# Fitting a nanobody to a bacterial ABM domain

A proline sits in a loop near the start of the target, a bacterial ABM domain-containing protein, and all three binding loops (CDRs) of the starting nanobody gather around it.

The target's sequence: MIAKTPKPPYYAVIFSSVRTEGDNGYAAMSDRMVELAKQQDGFIGVESARNELGITVSYWRDLDSIRKWKENAEHTVAREKGRRDWYQSFKTRIAKIERDYDFERNSDEQ

The starting nanobody: QVQLVESGGGLVQVGGSLRLSCVVSGSIDDNYIIGWYRQAPGKRREMVADILNADNAHYAGSVKGRFTISRDNAKKTSYLQMNNVKPEDTGVYYCRLFNGKDYWGQGTQVTVSS

The two are predicted to dock like this:
Amino acid sequence: MIAKTPKPPYYAVIFSSVRTEGDNGYAAMSDRMVELAKQQDGFIGVESARNELGITVSYWRDLDSIRKWKENAEHTVAREKGRRDWYQSFKTRIAKIERDYDFERNSDEQ
Amino acid sequence: QVQLVESGGGLVQVGGSLRLSCVVSGSIDDNYIIGWYRQAPGKRREMVADILNADNAHYAGSVKGRFTISRDNAKKTSYLQMNNVKPEDTGVYYCRLFNGKDYWGQGTQVTVSS
């Protein structure tokens, strides 16, 4: 679902990837990494979708929080395994979110 | 000016419970994350829990299942319910509010005794 975020500014880590064939432990590790990220200082939210191209966007309070998550020992192991087993290619982009806008359809509309 | 005032700290026995409150004063909308950090003597300040709304609360692994964070927007107050406290929960607890900017309270002492 769409991640909930506070008032800007905050940061986004945009991870775009193309998978290799087969699961090779990807689903289990992906679930573990999301759960671990939720426990990190500065984590705000995460959203993802995948067809042939997968996009995961995580939202963070500041750049220091992103750096600490990248350096997390368990996350480092998962990232190395990804380069070896799971991804044909990927790109990570770090962006500052200066403004955001939302819309919610009112289902009680008469 | 946005100000954060913590209360509810004190002495609590191992296995006991304590409830901390953080009152937000000043002109600010509700679109912020509010939470709690703690610092034990000689250690770095660490995240304990934070909350954007009832469906978006996050906890450090060390307190998950024992602590519950909540907020009441009408009262501009965040609560940290600390249950089954352990000696390692001892420290100064700071309220933090984030809305693209950081605001911190002055802290309230929690001491867990055996």

Every structure and binding effect here is a computed guess, presumably a reasonable one, and none is measured. Residues are numbered sequentially along each chain, not by an antibody scheme. Each mutant is made from and compared with the parent, the best design so far.

## 1. Ile33 to Val and Arg96 to Tyr

In CDR1, Ile33 rests against the target's Pro6 and Ile44, while Arg96 in CDR3 lies near the like-charged target Arg61. True or false: changing them to Val and Tyr weakens binding? True, predicted binding is far weaker. No reliable placement emerges, so contacts cannot tell us which substitution matters.

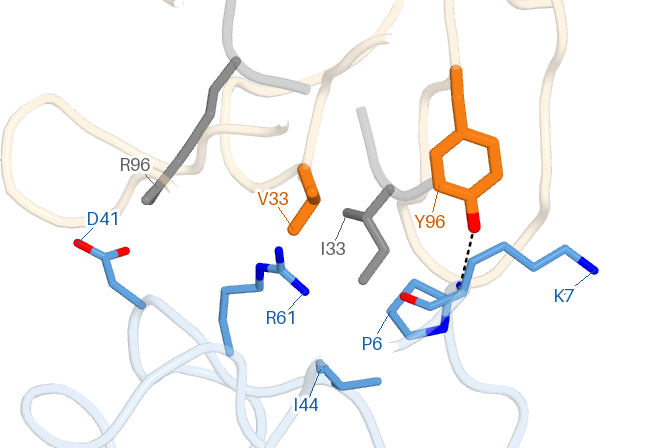
Ile33 to Val and Arg96 to Tyr, old side chains gray and new ones orange, with target residues including Pro6, Ile44 and Arg61 in blue. Throughout, dashed lines are the polar contacts of just the one model drawn; only those that persist from model to model count as bonds in the text.

## 2. Arg96 to Asn and Phe98 to Val

Arg96's CDR3 neighbor Phe98 nestles against target Pro6, Tyr10 and Arg61. Would Arg96 to Asn with Phe98 to Val hurt? Yes, it's predicted to hurt badly, leaving no convincing binding position. Losing the aromatic ring may contribute, but the two effects cannot be separated.

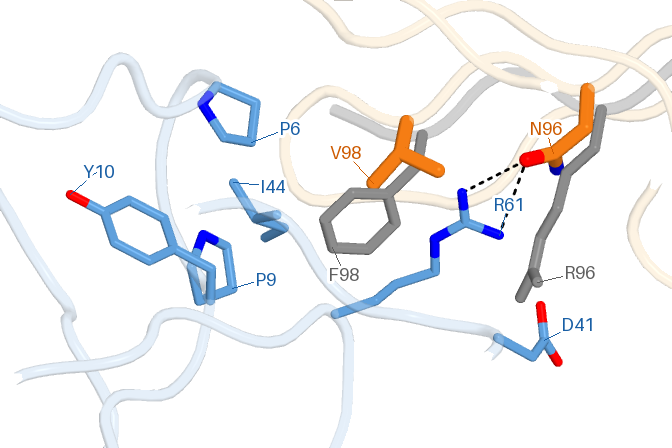
Arg96 to Asn and Phe98 to Val, with target Pro6, Tyr10, Asp41 and Arg61.

## 3. Tyr59 to Leu

Tyr59 in CDR2 only grazes target Lys38 and Gln39. Judge the Leu mutant: does binding drop? No, it holds about steady in the prediction, and the parent stays. Leucine still brushes Gln39, and the ring probably adds little at this margin.

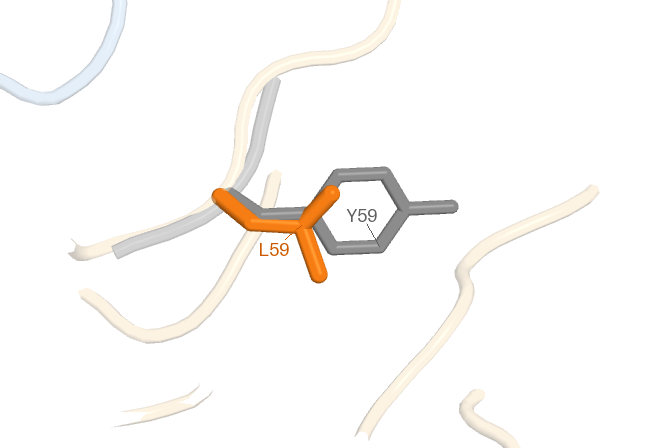
Tyr59 to Leu, with no target residue close enough to draw.

## 4. Asp50 to Leu and Tyr59 to His

Like Tyr59, Asp50 in CDR2 makes only faint contact, in its case with target Phe43. Do Asp50 to Leu and Tyr59 to His disrupt association? Yes, modelled association suffers severely, and the nanobody's position becomes uncertain. Position 59 tolerates leucine, which casts suspicion on losing Asp50, though histidine could also be responsible.

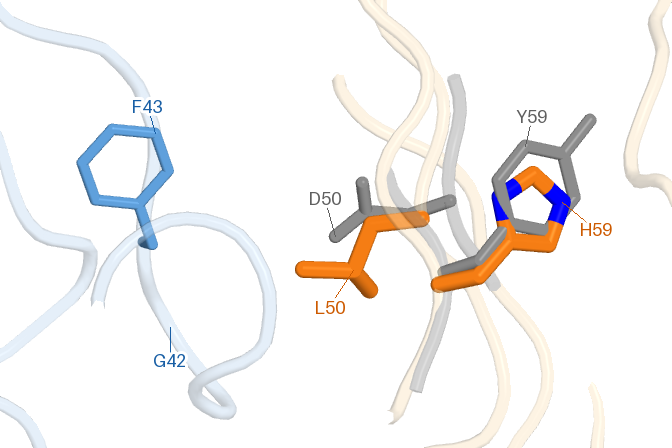
Asp50 to Leu and Tyr59 to His, with target Gly42 and Phe43.

## 5. Asn31 to Arg and Leu52 to Phe

Asn31 in CDR1 lies against target Pro6 and Lys7, sharing a backbone hydrogen bond with the latter. Leu52 in CDR2 covers target Lys4, Thr5 and Pro6. True or false: Arg at 31 and Phe at 52 make a weaker binder? True, it is predicted to be weaker.

Arg31 adds hydrogen bonds to target Thr5 and Pro6 and a salt bridge to target Asp100, while Phe52 keeps leucine's partners. The binder's Asp29 also pairs with target Lys7. However, binder Ile33 trades target Ile44 for Arg61, and binder Tyr37 and His58 lose packing against target Asp41 and Lys38, respectively. Those losses may outweigh the gains.

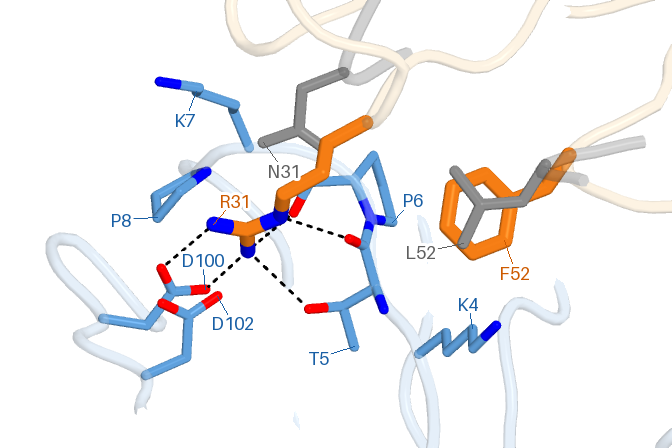
Asn31 to Arg and Leu52 to Phe, with target Lys4 through Pro8 and Asp100.

## 6. Asn56 to Ser and Arg96 to Glu

Asn56 in CDR2 leans on target Lys4, and Arg96 still faces target Arg61. Would Ser at 56 and a negatively charged Glu at 96 hurt? Yes, they're expected to hurt greatly, and no dependable complex forms. Offering Arg61 an opposite charge is apparently not enough.

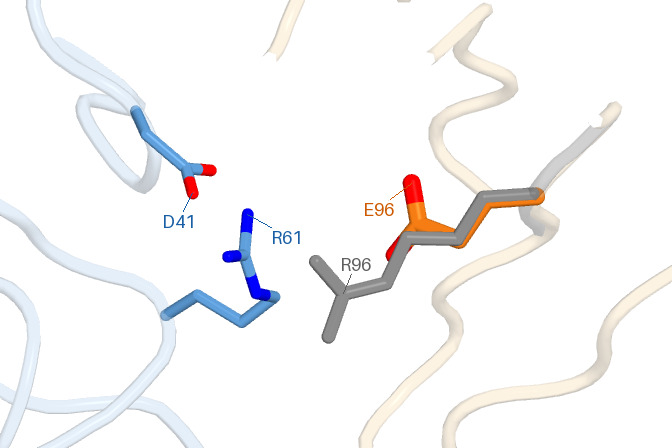
Arg96 to Glu, overlaid on the parent's pose, with target Asp41 and Arg61.

## 7. Ile33 to Met and Asn53 to Ser

Ile33 contacts target Pro6 and Ile44, while Asn53 in CDR2 skims target Lys4. Judge the mutant with Met33 and Ser53: does binding drop? No, predicted binding climbs, and this becomes the parent.

Met33 keeps Ile44 but gives up Pro6, and Ser53 still skims Lys4. Flexible methionine may fit more comfortably than branched isoleucine, but the contacts don't explain the gain, and neither substitution can claim it alone.

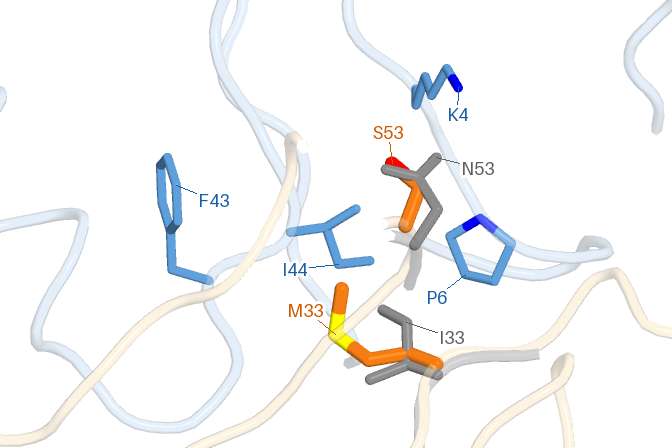
Ile33 to Met and Asn53 to Ser, with target Lys4, Pro6, Phe43 and Ile44.

## 8. Tyr32 to Ser and Arg96 to Ser

In the new parent, Tyr32 in CDR1 just reaches target Pro6, and Arg96 presses against target Arg61. Does serine at both positions disrupt association? Yes, computed association falls sharply, with no trustworthy arrangement. Serine is probably too short to replace arginine's packing, though losing Tyr32 may also matter.

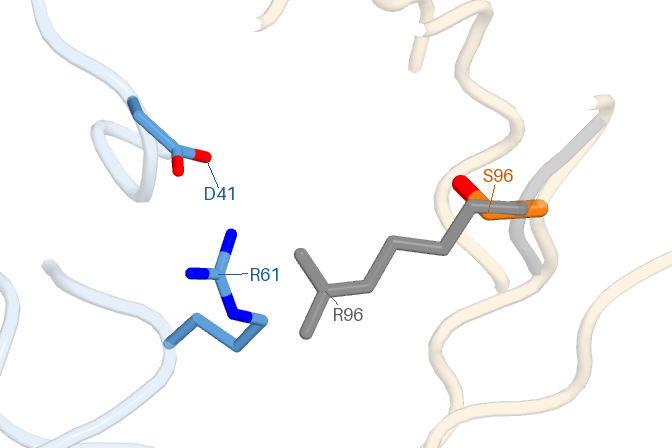
Arg96 to Ser, overlaid on the parent's pose, with target Asp41 and Arg61.

## 9. Asn56 to Gln and Arg96 to Asn

Asn56 now only brushes target Lys4 and Ile44, while Arg96 rests on target Arg61. True or false: Gln at 56 and Asn at 96 weaken binding? True, by a wide predicted margin, and again the placement is unresolved. Since Asn to Gln is a mild change, losing Arg96 is the likelier cause.

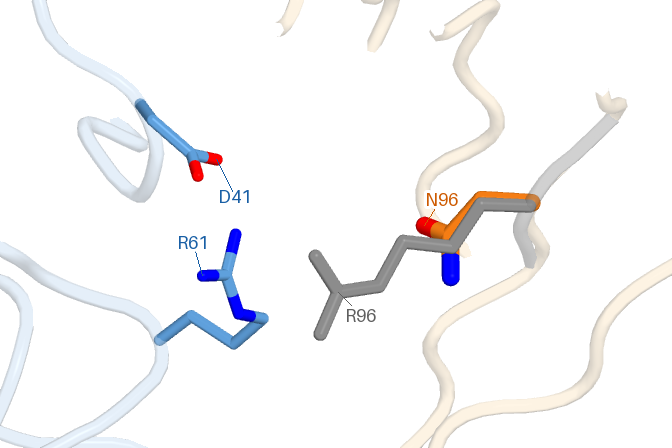
Arg96 to Asn, overlaid on the parent's pose, with target Asp41 and Arg61.

## 10. Asn31 to Tyr

Asn31 still sits against target Pro6 and bonds to the backbone of target Lys7. Would tyrosine here hurt? Yes, it's predicted to hurt a great deal. There is no credible complex to inspect, but a broad, rigid ring may fit poorly beside this proline-rich loop.

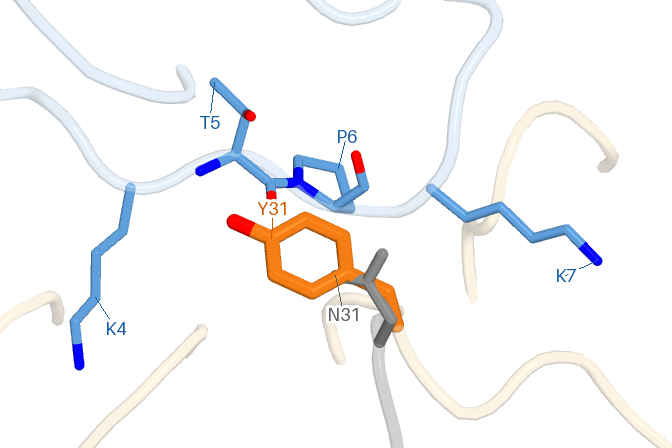
Asn31 to Tyr, overlaid on the parent's pose, with target Lys4 through Lys7.

## 11. Asn31 to Arg

The same Asn31, beside target Pro6 and Lys7, now changes to arginine alone. Judge this mutant: does binding drop? No, modelled binding climbs, and Arg31 joins Met33 and Ser53 in the parent.

Arginine preserves the old contacts, hydrogen bonds to target Thr5 and forms a salt bridge with target Asp100. Binder Asp29 also gains a salt bridge to target Lys7. A flexible chain with a positive tip seems to suit this spot as tyrosine does not. That points to Phe52 as the liability in mutant 5, although the parents differ.

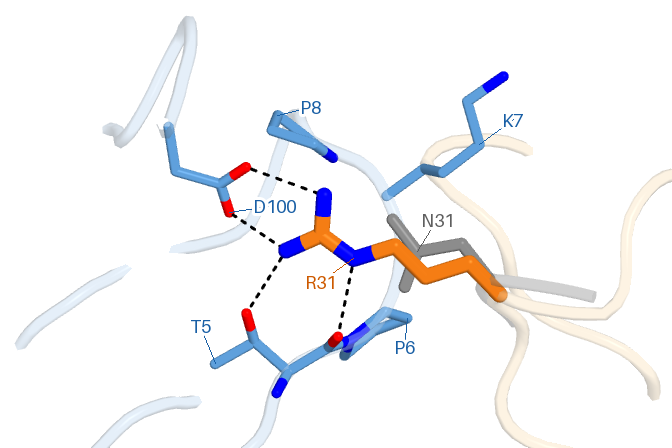
Asn31 to Arg, with target Thr5 through Pro8 and Asp100.

## 12. Gly100 to Tyr

The binder's Gly100, in CDR3, makes its own backbone hydrogen bond with target Lys7. Does Gly100 to Tyr disrupt association? Yes, predicted association weakens. The ring lies against target Lys7 and Pro9, but this apparently fails to repay the loss of the backbone bond.

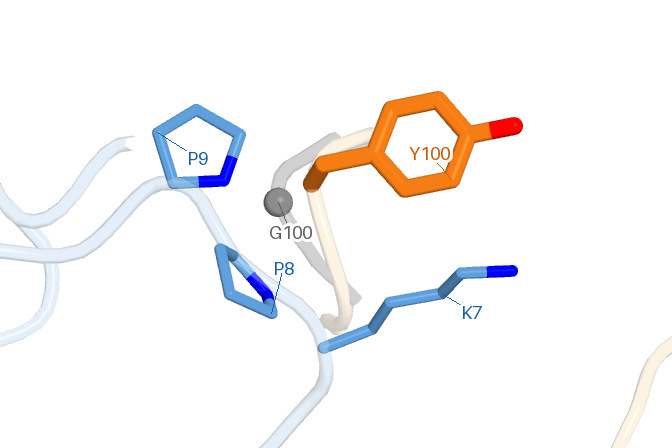
Gly100 to Tyr, with target Lys7, Pro8 and Pro9.

## 13. Arg96 to Tyr

In this parent, Arg96 both touches target Arg61 and forms a salt bridge with target Asp41. True or false: tyrosine here makes a weaker binder? True, far weaker in the prediction.

The nanobody docks differently, with Tyr96 against target Pro6 and Lys7 and hydrogen bonded to the Lys7 backbone. This single substitution suggests that arginine helps set the orientation, despite the like charge nearby.

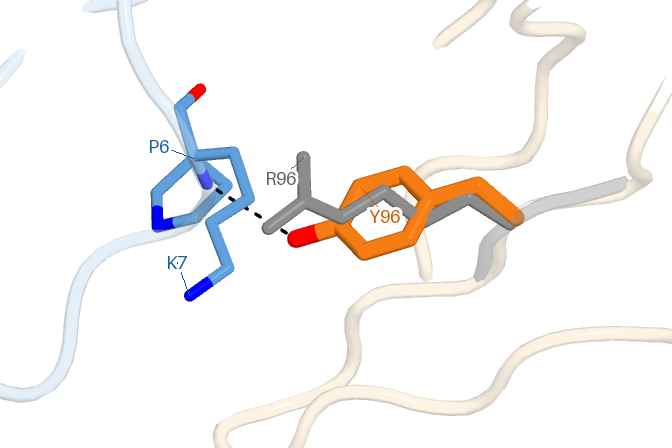
Arg96 to Tyr, with the parent overlaid on the new pose, beside target Pro6 and Lys7.

## 14. Gly100 to Leu

Would replacing the binder's Gly100, backbone partner of target Lys7, with leucine hurt? Yes, it's expected to hurt severely. The backbone bond disappears, and leucine hardly reaches target Pro8 and Pro9, so it probably offers little in return. An extra hydrogen bond from binder Arg31 to target Pro6 does not rescue it.

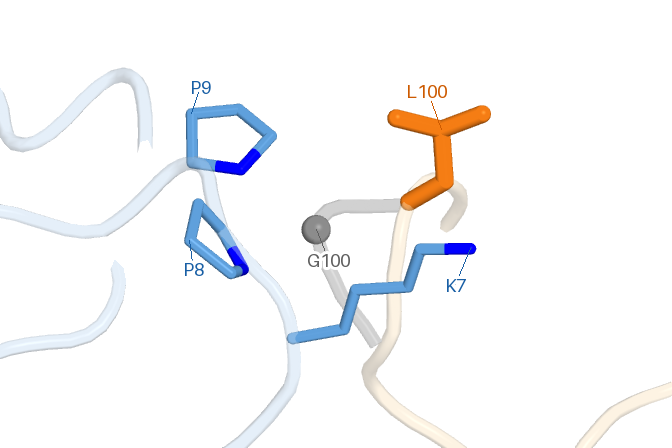
Gly100 to Leu, with target Lys7, Pro8 and Pro9.

## 15. Gly100 to His

Judge the mutant with a polar histidine replacing that same glycine beside target Lys7: does binding drop? Yes, computed binding drops. Histidine settles against target Pro9, but the backbone bond is lost again. The loop may need glycine's small size or flexibility to make it.

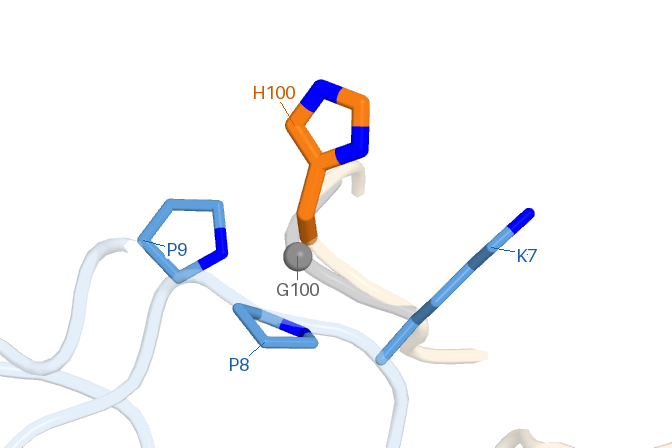
Gly100 to His, with target Lys7, Pro8 and Pro9.

## 16. Leu52 to Met

The binder's Leu52 lies along target Lys4, Thr5 and Pro6. Does Leu52 to Met disrupt association? No, predicted association is essentially unchanged, so the parent stays. Methionine covers the same residues. Binder Arg31 gains a hydrogen bond to target Pro6 while binder Asp55 loses its salt bridge to target Lys4, perhaps an even trade.

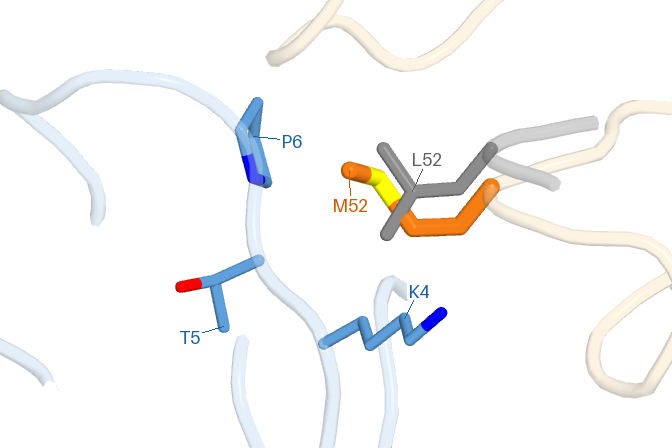
Leu52 to Met, with target Lys4, Thr5 and Pro6.

## What this target wants

The best design is mutant 11, which carries Asn31 to Arg, Ile33 to Met and Asn53 to Ser. It is predicted to bind far better than the start, with a confidently modelled interface.

Its sequence: QVQLVESGGGLVQVGGSLRLSCVVSGSIDDRYMIGWYRQAPGKRREMVADILSADNAHYAGSVKGRFTISRDNAKKTSYLQMNNVKPEDTGVYYCRLFNGKDYWGQGTQVTVSS

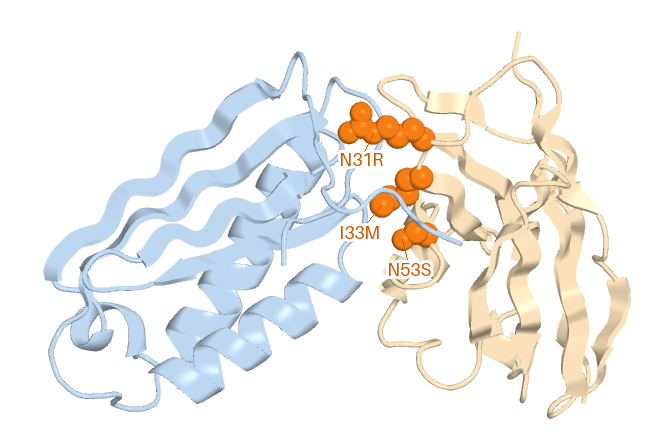
The final complex, target pale blue and binder pale orange, with the substituted side chains Arg31, Met33 and Ser53 as orange spheres.

The predictions favor a binder that holds the backbone of target Lys7 through both position 31 and position 100. At 31 they favor arginine, which also reaches target Thr5 and Asp100, and disfavor tyrosine. At 100 they favor glycine, since every larger residue tried loses the bond.

Hydrophobic packing surrounds that grip, with binder Leu52 and Phe98 on target Pro6 and binder Met33 on target Ile44. Leucine or methionine suits position 52, while phenylalanine is suspect. Met33 is supported only together with Ser53.

Across the site, the predictions favor keeping binder Arg96, which joins framework Tyr37 in engaging target Asp41 and Arg61. Every mutant lacking it fares far worse, although only tyrosine is tested alone. They argue against removing a charged residue merely because a like charge sits nearby.